# Nanobody variants against the Tn916 excisionase

The surface we are looking at belongs to the excisionase of transposon Tn916, from Negativicutes. Our nanobody covers isoleucines on its strands, a phenylalanine and glycines in its loops, and a helical stretch carrying glutamates.

Here is the target: MKEQSQKLPLNQRFTLTLKEASQYFHIGEKKLRKMAAEDPGAGFLIHNGRKVLIIREEFEQFLRQTSCI

And here is the starting nanobody: ELQLVESGGGLVQAGGSLTVSCAASGRTISDYNAGWSRQAPGKERELVAGYSRRGRTYYADSVKGRFTISRDNAKNTLYLQMNSLKPEDTAMYYCAAYGARSGKYFGPTFQAYWGQGTQVTVSG

A model of the two together, with the target as the first chain:
Amino acid sequence: MKEQSQKLPLNQRFTLTLKEASQYFHIGEKKLRKMAAEDPGAGFLIHNGRKVLIIREEFEQFLRQTSCI
Amino acid sequence: ELQLVESGGGLVQAGGSLTVSCAASGRTISDYNAGWSRQAPGKERELVAGYSRRGRTYYADSVKGRFTISRDNAKNTLYLQMNSLKPEDTAMYYCAAYGARSGKYFGPTFQAYWGQGTQVTVSG
């Protein structure tokens, strides 16, 4: 998939790549990949081909409800 | 429990148009982020269009400008309008719902819900 030419700020995007989510949430990319591998059916994940995308708003809500990841 | 049933697929000529529908039952579709994914034979399933709970839309680059996602909350139904169809759009199209706004979690299981799919075949 080609990059988004619109270049929306991360806080306005529907989904984030793991790299983008790492930047936006300040969580290591390896940790995000581990989380996705441990719960592939998590409701804040979208599987796009072999890539995993994070639904930004849902992950924000998840983090507010979770004291430790 | 949320159930999703796709319909409206079929055979269409290249350059043609088709609308597929995803009827939701058991739960309210607007409580979820929803979207359409497709899978062609021998390929991975890919996200084509998304519709966030707050109404924000997403489109893959391959369909941007040709496809329009929409939601009719009164009918509890998600739509994908596909215009200027190409043979490479041939795929099984799946409706999905992600996350939930209810409860103290994204719903009890943080799982995506999927329909059974509807076939779209574009002949040139």

Every gain, loss and tie, like every structure, is computed rather than measured. Numbering runs sequentially along each chain, with no antibody scheme. Each variant is built on, and compared with, the best nanobody so far, which we call the reference.

1. When introduced into this nanobody, Y98->T + F110->G is predicted to impair binding. In the reference, these CDR3 rings rest on the target, Y98 on I46 and I55 and F110 on A42, while the F110 backbone hydrogen-bonds to target G43. The variant has no reliable pose, plausibly because so much packing surface is gone.

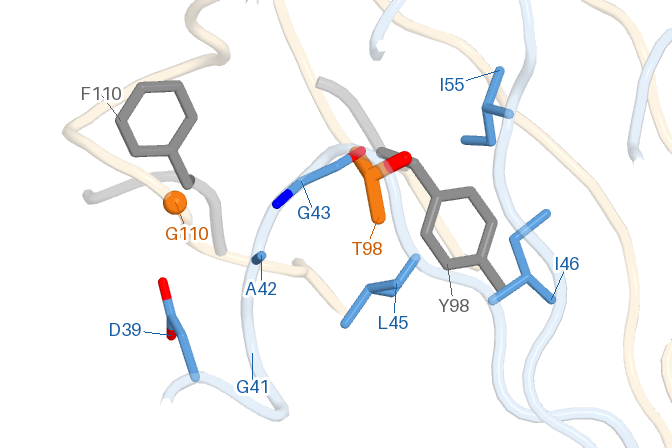
Y98->T + F110->G is laid onto the reference pose, with old side chains gray, new ones orange, and target residues, including A42, I46 and I55, blue. These views use one predicted model apiece and draw its polar contacts as dashes; only those that persist from model to model count as bonds in the text.

2. The modelled interaction of the Y58->L + F106->Y variant gains strength over the reference. In CDR2, leucine keeps the contact with target F14 and adds T15. In CDR3, position 106 lets go of target F62, and nanobody P108 settles there instead. We cannot split the credit, and both mutations go forward.

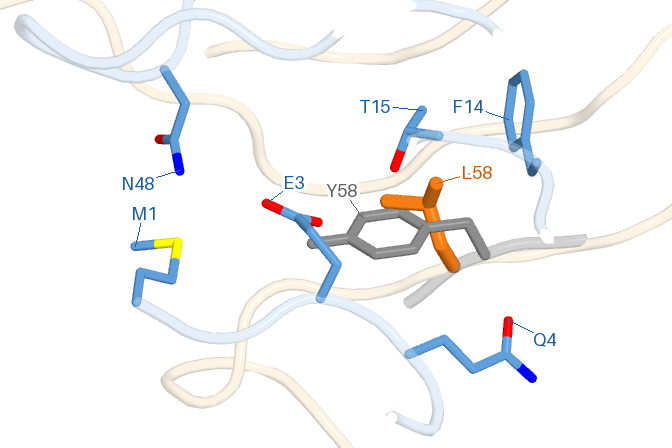
Y58->L is shown with target residues including F14 and T15.

3. The predicted outcome of R56->K + Y98->R is a large loss of binding. Nanobody R56 normally hydrogen-bonds to the backbone of target Q12, and Y98 covers target L45, I46 and I55. No dependable pose emerges, though a charge on that hydrophobic patch is a likely liability.

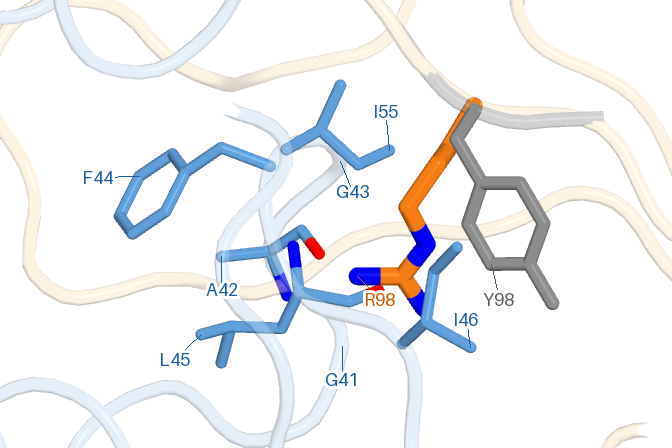
Y98->R is laid onto the reference pose beside target L45, I46 and I55.

4. Introducing Y32->F + A100->L is expected to impair binding severely. Y32, in CDR1, has no lasting target contact, and A100, in CDR3, only grazes target E58. Leucine may be too bulky there, but the variant cannot be placed reliably, and these sparse contacts leave the loss unexplained.

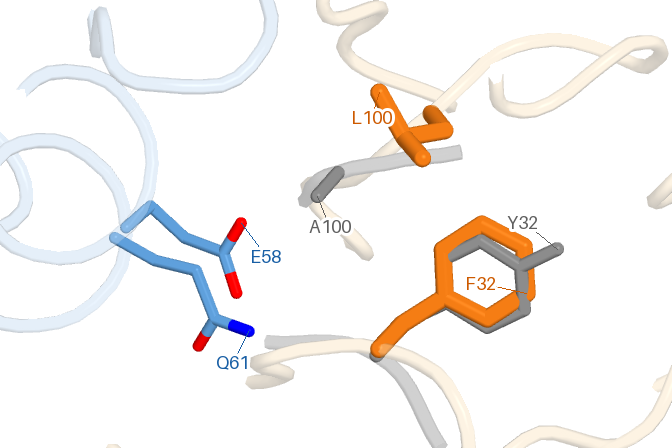
Y32->F + A100->L appears with target E58 and Q61.

5. The computed interaction of the G99->I + P108->G variant loses much of its strength. In the reference CDR3, G99 pairs backbone to backbone with target G43, and P108 leans on target F62. The new pose is uncertain; adding a branched residue while removing a rigid proline may reshape the loop.

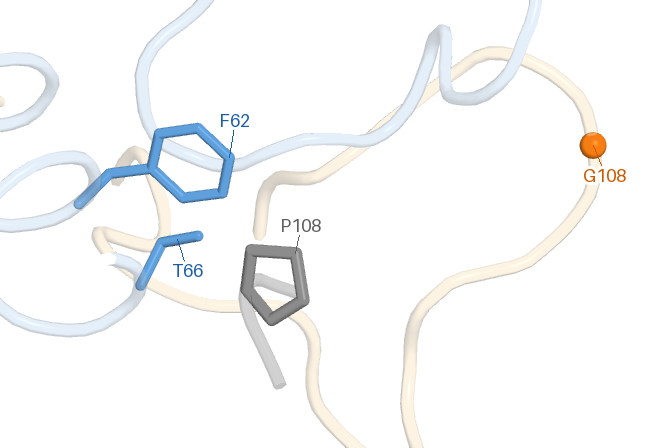
P108->G is laid onto the reference pose near target F62 and T66.

6. The outcome of Y51->F is a predicted loss of binding. This CDR2 tyrosine hardly reaches target F14, yet removing its hydroxyl leaves no convincing pose. The contacts do not tell us why.

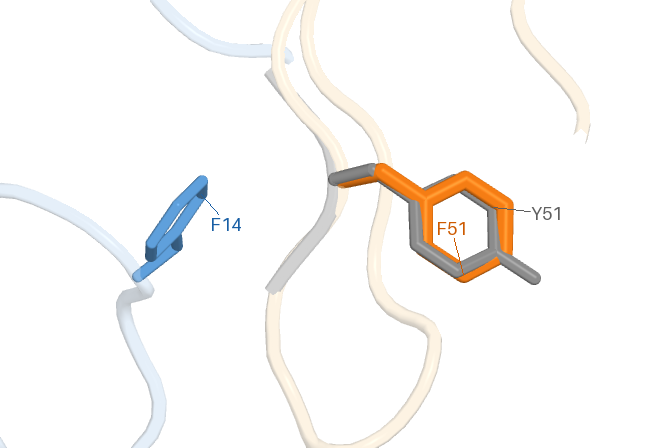
Y51->F is shown with target F14.

7. Placed in this nanobody, G50->E sharply impairs predicted binding. The CDR2 glycine just brushes target F14, and the variant has no trustworthy pose. A long, charged side chain probably fits poorly beside that nonpolar ring.

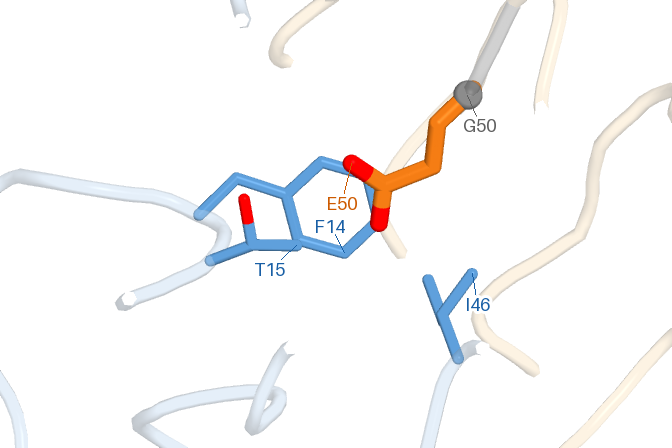
G50->E is laid onto the reference pose with target F14, T15 and I46.

8. The interaction of the S52->T + F110->Y variant is modelled as far weaker than the reference. S52, in CDR2, sits against target F14, and F110 makes a backbone hydrogen bond with target G43. An added methyl or hydroxyl may crowd its surroundings, but without a reliable pose we cannot say which matters.

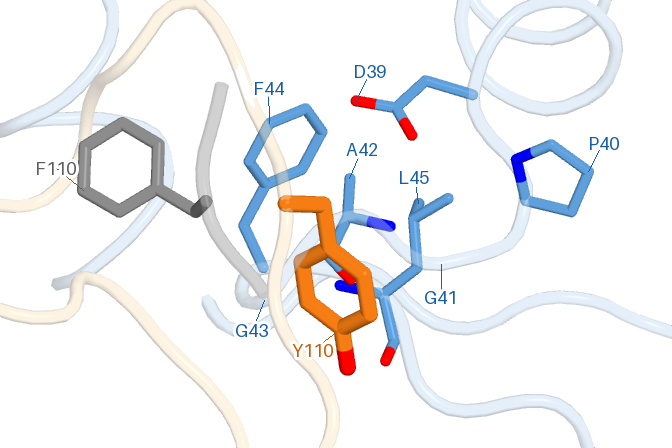
F110->Y is laid onto the reference pose near target G41, A42 and G43.

9. The expected outcome of G99->H is a loss of binding. The backbone hydrogen bond to target G43 gives way to a glancing contact. The nanobody shifts, its framework L47 leaving target I46 and its P108 leaving target F62, which suggests that the ring is hard to accommodate.

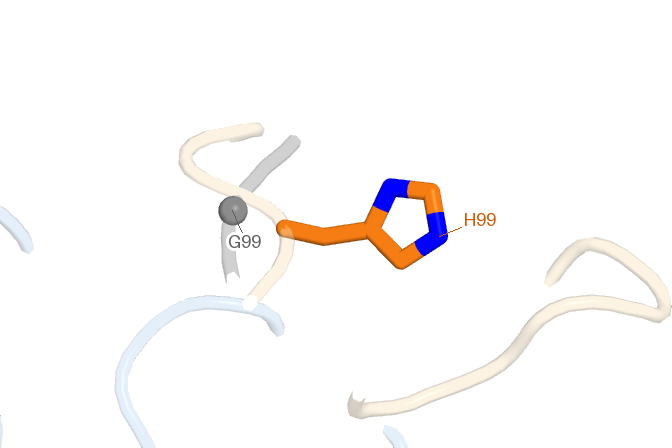
G99->H is shown with the reference nanobody laid onto the new pose.

10. When introduced together, Y98->A + G99->L are predicted to impair binding greatly. Alanine removes the ring lying across target L45, I46 and I55, while leucine alters the residue paired with target G43. No clear pose results. Lost hydrophobic packing is a reasonable explanation, although either mutation could contribute.

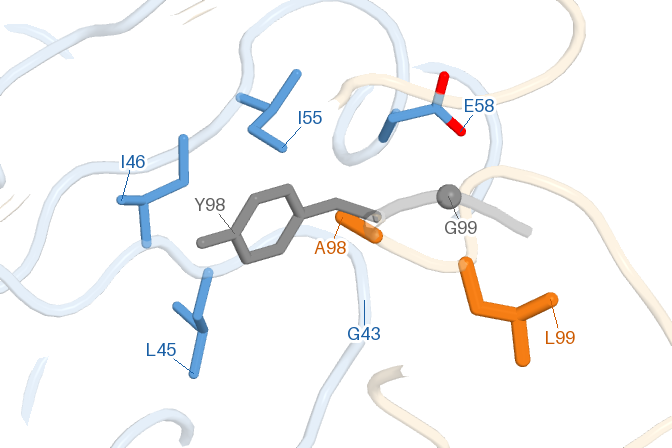
Y98->A + G99->L is laid onto the reference pose with target G43, L45, I46 and I55.

11. The modelled interaction of the N33->T variant gains a great deal of strength. Like asparagine, this CDR1 threonine touches target F14 and I55 and hydrogen-bonds to E58, but it also packs against E58 and bonds to it through its backbone. Its methyl and hydroxyl seem well matched to this partly greasy, partly polar spot. Elsewhere, nanobody Q111 gains a hydrogen bond to target D39, and nanobody L58 leaves target T15. This becomes the reference.

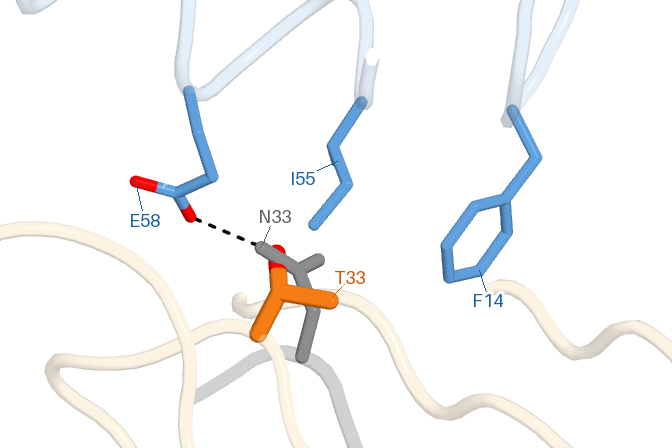
N33->T appears with target F14, I55 and E58.

12. The outcome of R56->L + A112->G is a predicted gain in binding. The CDR2 arginine bonds to target Q12 but lies near the target's own R56; leucine packs against target F14 instead, presumably easing repulsion. In CDR3, position 112 loses its backbone bond to target G41. As the pose shifts, nanobody R53, R54 and G99 gain contacts with target Q61, E57 and F44, respectively, while Y98 leaves target L45 and F110 leaves target G43 and F62. Either mutation may drive this, and we keep both.

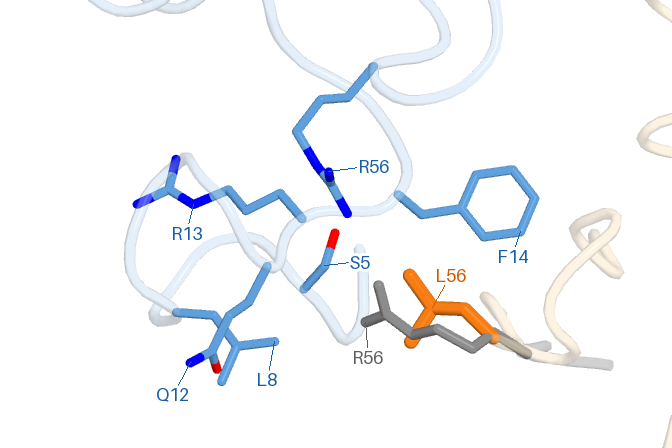
R56->L is shown with the target's Q12, F14 and R56.

13. Added to this nanobody, A34->M + G99->N improves computed binding. Position 34, in CDR1, has no stable target contact before or after, and N99 preserves the backbone bonds to target G43 and F44. Nanobody Y98 now rests on target G43, and K104 on target D39, so the benefit may come indirectly through loop shape. Both mutations join the reference.

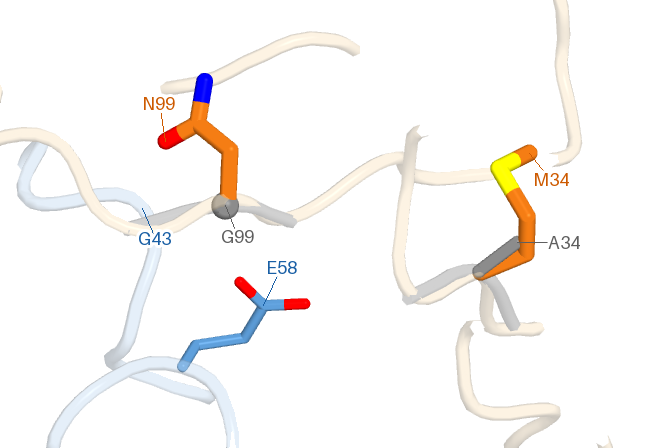
A34->M + G99->N appears with target G43 and E58.

14. The predicted interaction of the R54->D + N99->L variant weakens markedly against the reference. In CDR2, position 54 still touches target E57, but now sets acid against acid. L99 keeps the backbone bonds, and nanobody R53 and Q111 gain contacts with target E57 and H47, respectively. Repulsion looks the likelier cause, though it is not tested alone.

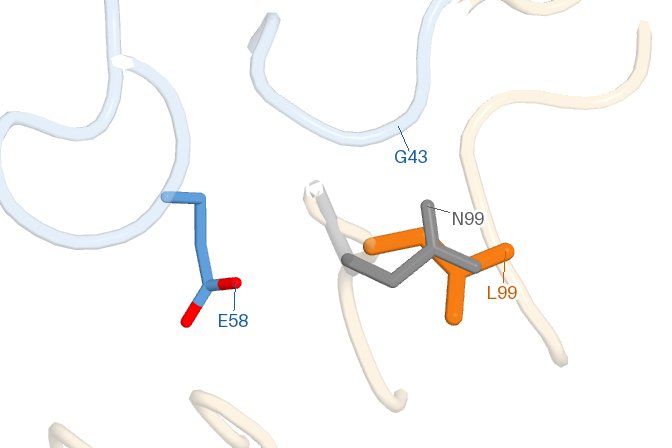
N99->L is shown with target G43 and E58.

15. The computed outcome of K104->L is a loss of binding. This CDR3 lysine lies against target D39, where its positive charge probably helps, whereas leucine finds no steady partner. The pose moves, separating nanobody Y98 from target G43 and A100 from target Q61, and breaking the N99 backbone bond to target F44.

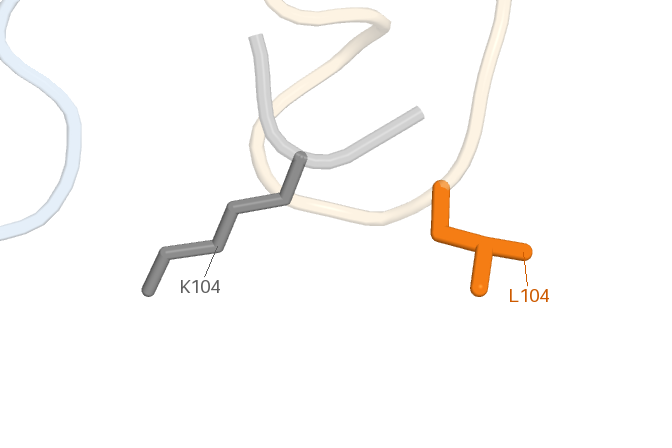
K104->L is shown with the reference nanobody laid onto the new pose.

16. When introduced into CDR2, L56->I + L58->F has no real effect on predicted binding. Both positions contact target F14 before and after, suggesting some freedom in hydrophobic shape. The reference stays as it is.

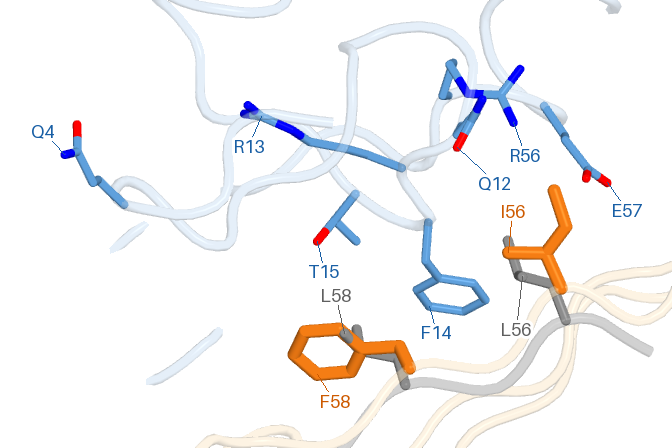
L56->I + L58->F appears with target residues including R13, F14 and T15.

The best design overall is variant 13, predicted to bind far better than the start. It carries N33->T + A34->M + R56->L + Y58->L + G99->N + F106->Y + A112->G.

Here is its sequence: ELQLVESGGGLVQAGGSLTVSCAASGRTISDYTMGWSRQAPGKERELVAGYSRRGLTLYADSVKGRFTISRDNAKNTLYLQMNSLKPEDTAMYYCAAYNARSGKYYGPTFQGYWGQGTQVTVSG

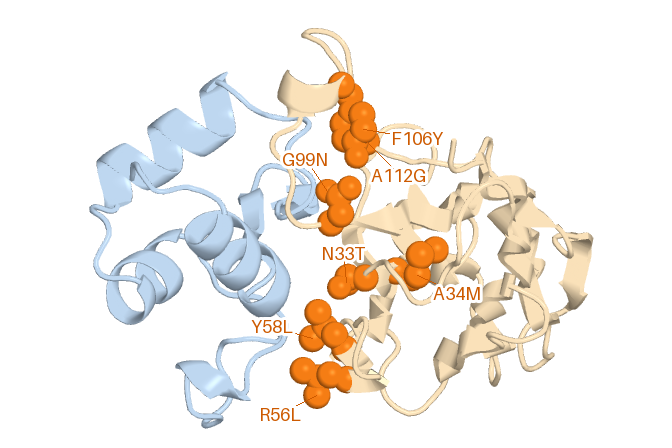
The final complex shows the target in pale blue and the nanobody in pale orange, with side chains that differ from the start as orange spheres.

So what does this target want? Around target F14, the predictions favor hydrophobic side chains at nanobody positions 56 and 58, with small residues kept at 50 and 52. They favor threonine at 33, bridging target F14, I55 and E58, and retaining Y98 over target I46 and I55, although that tyrosine is only ever replaced alongside another mutation. Framework E44, R45 and L47 extend the interface along target I46 to R50.

They also favor basic residues facing the target's acids: nanobody R53 at E58, R54 at E57 and K104 at D39. CDR3 pairs its backbone with target G43 and F44, with asparagine at 99 in the best design, and its small A100 tucks against the helix. What they advise against is charge beside the hydrophobic patches, an acid facing target E57, and changes such as histidine at 99 that disturb the backbone pairing.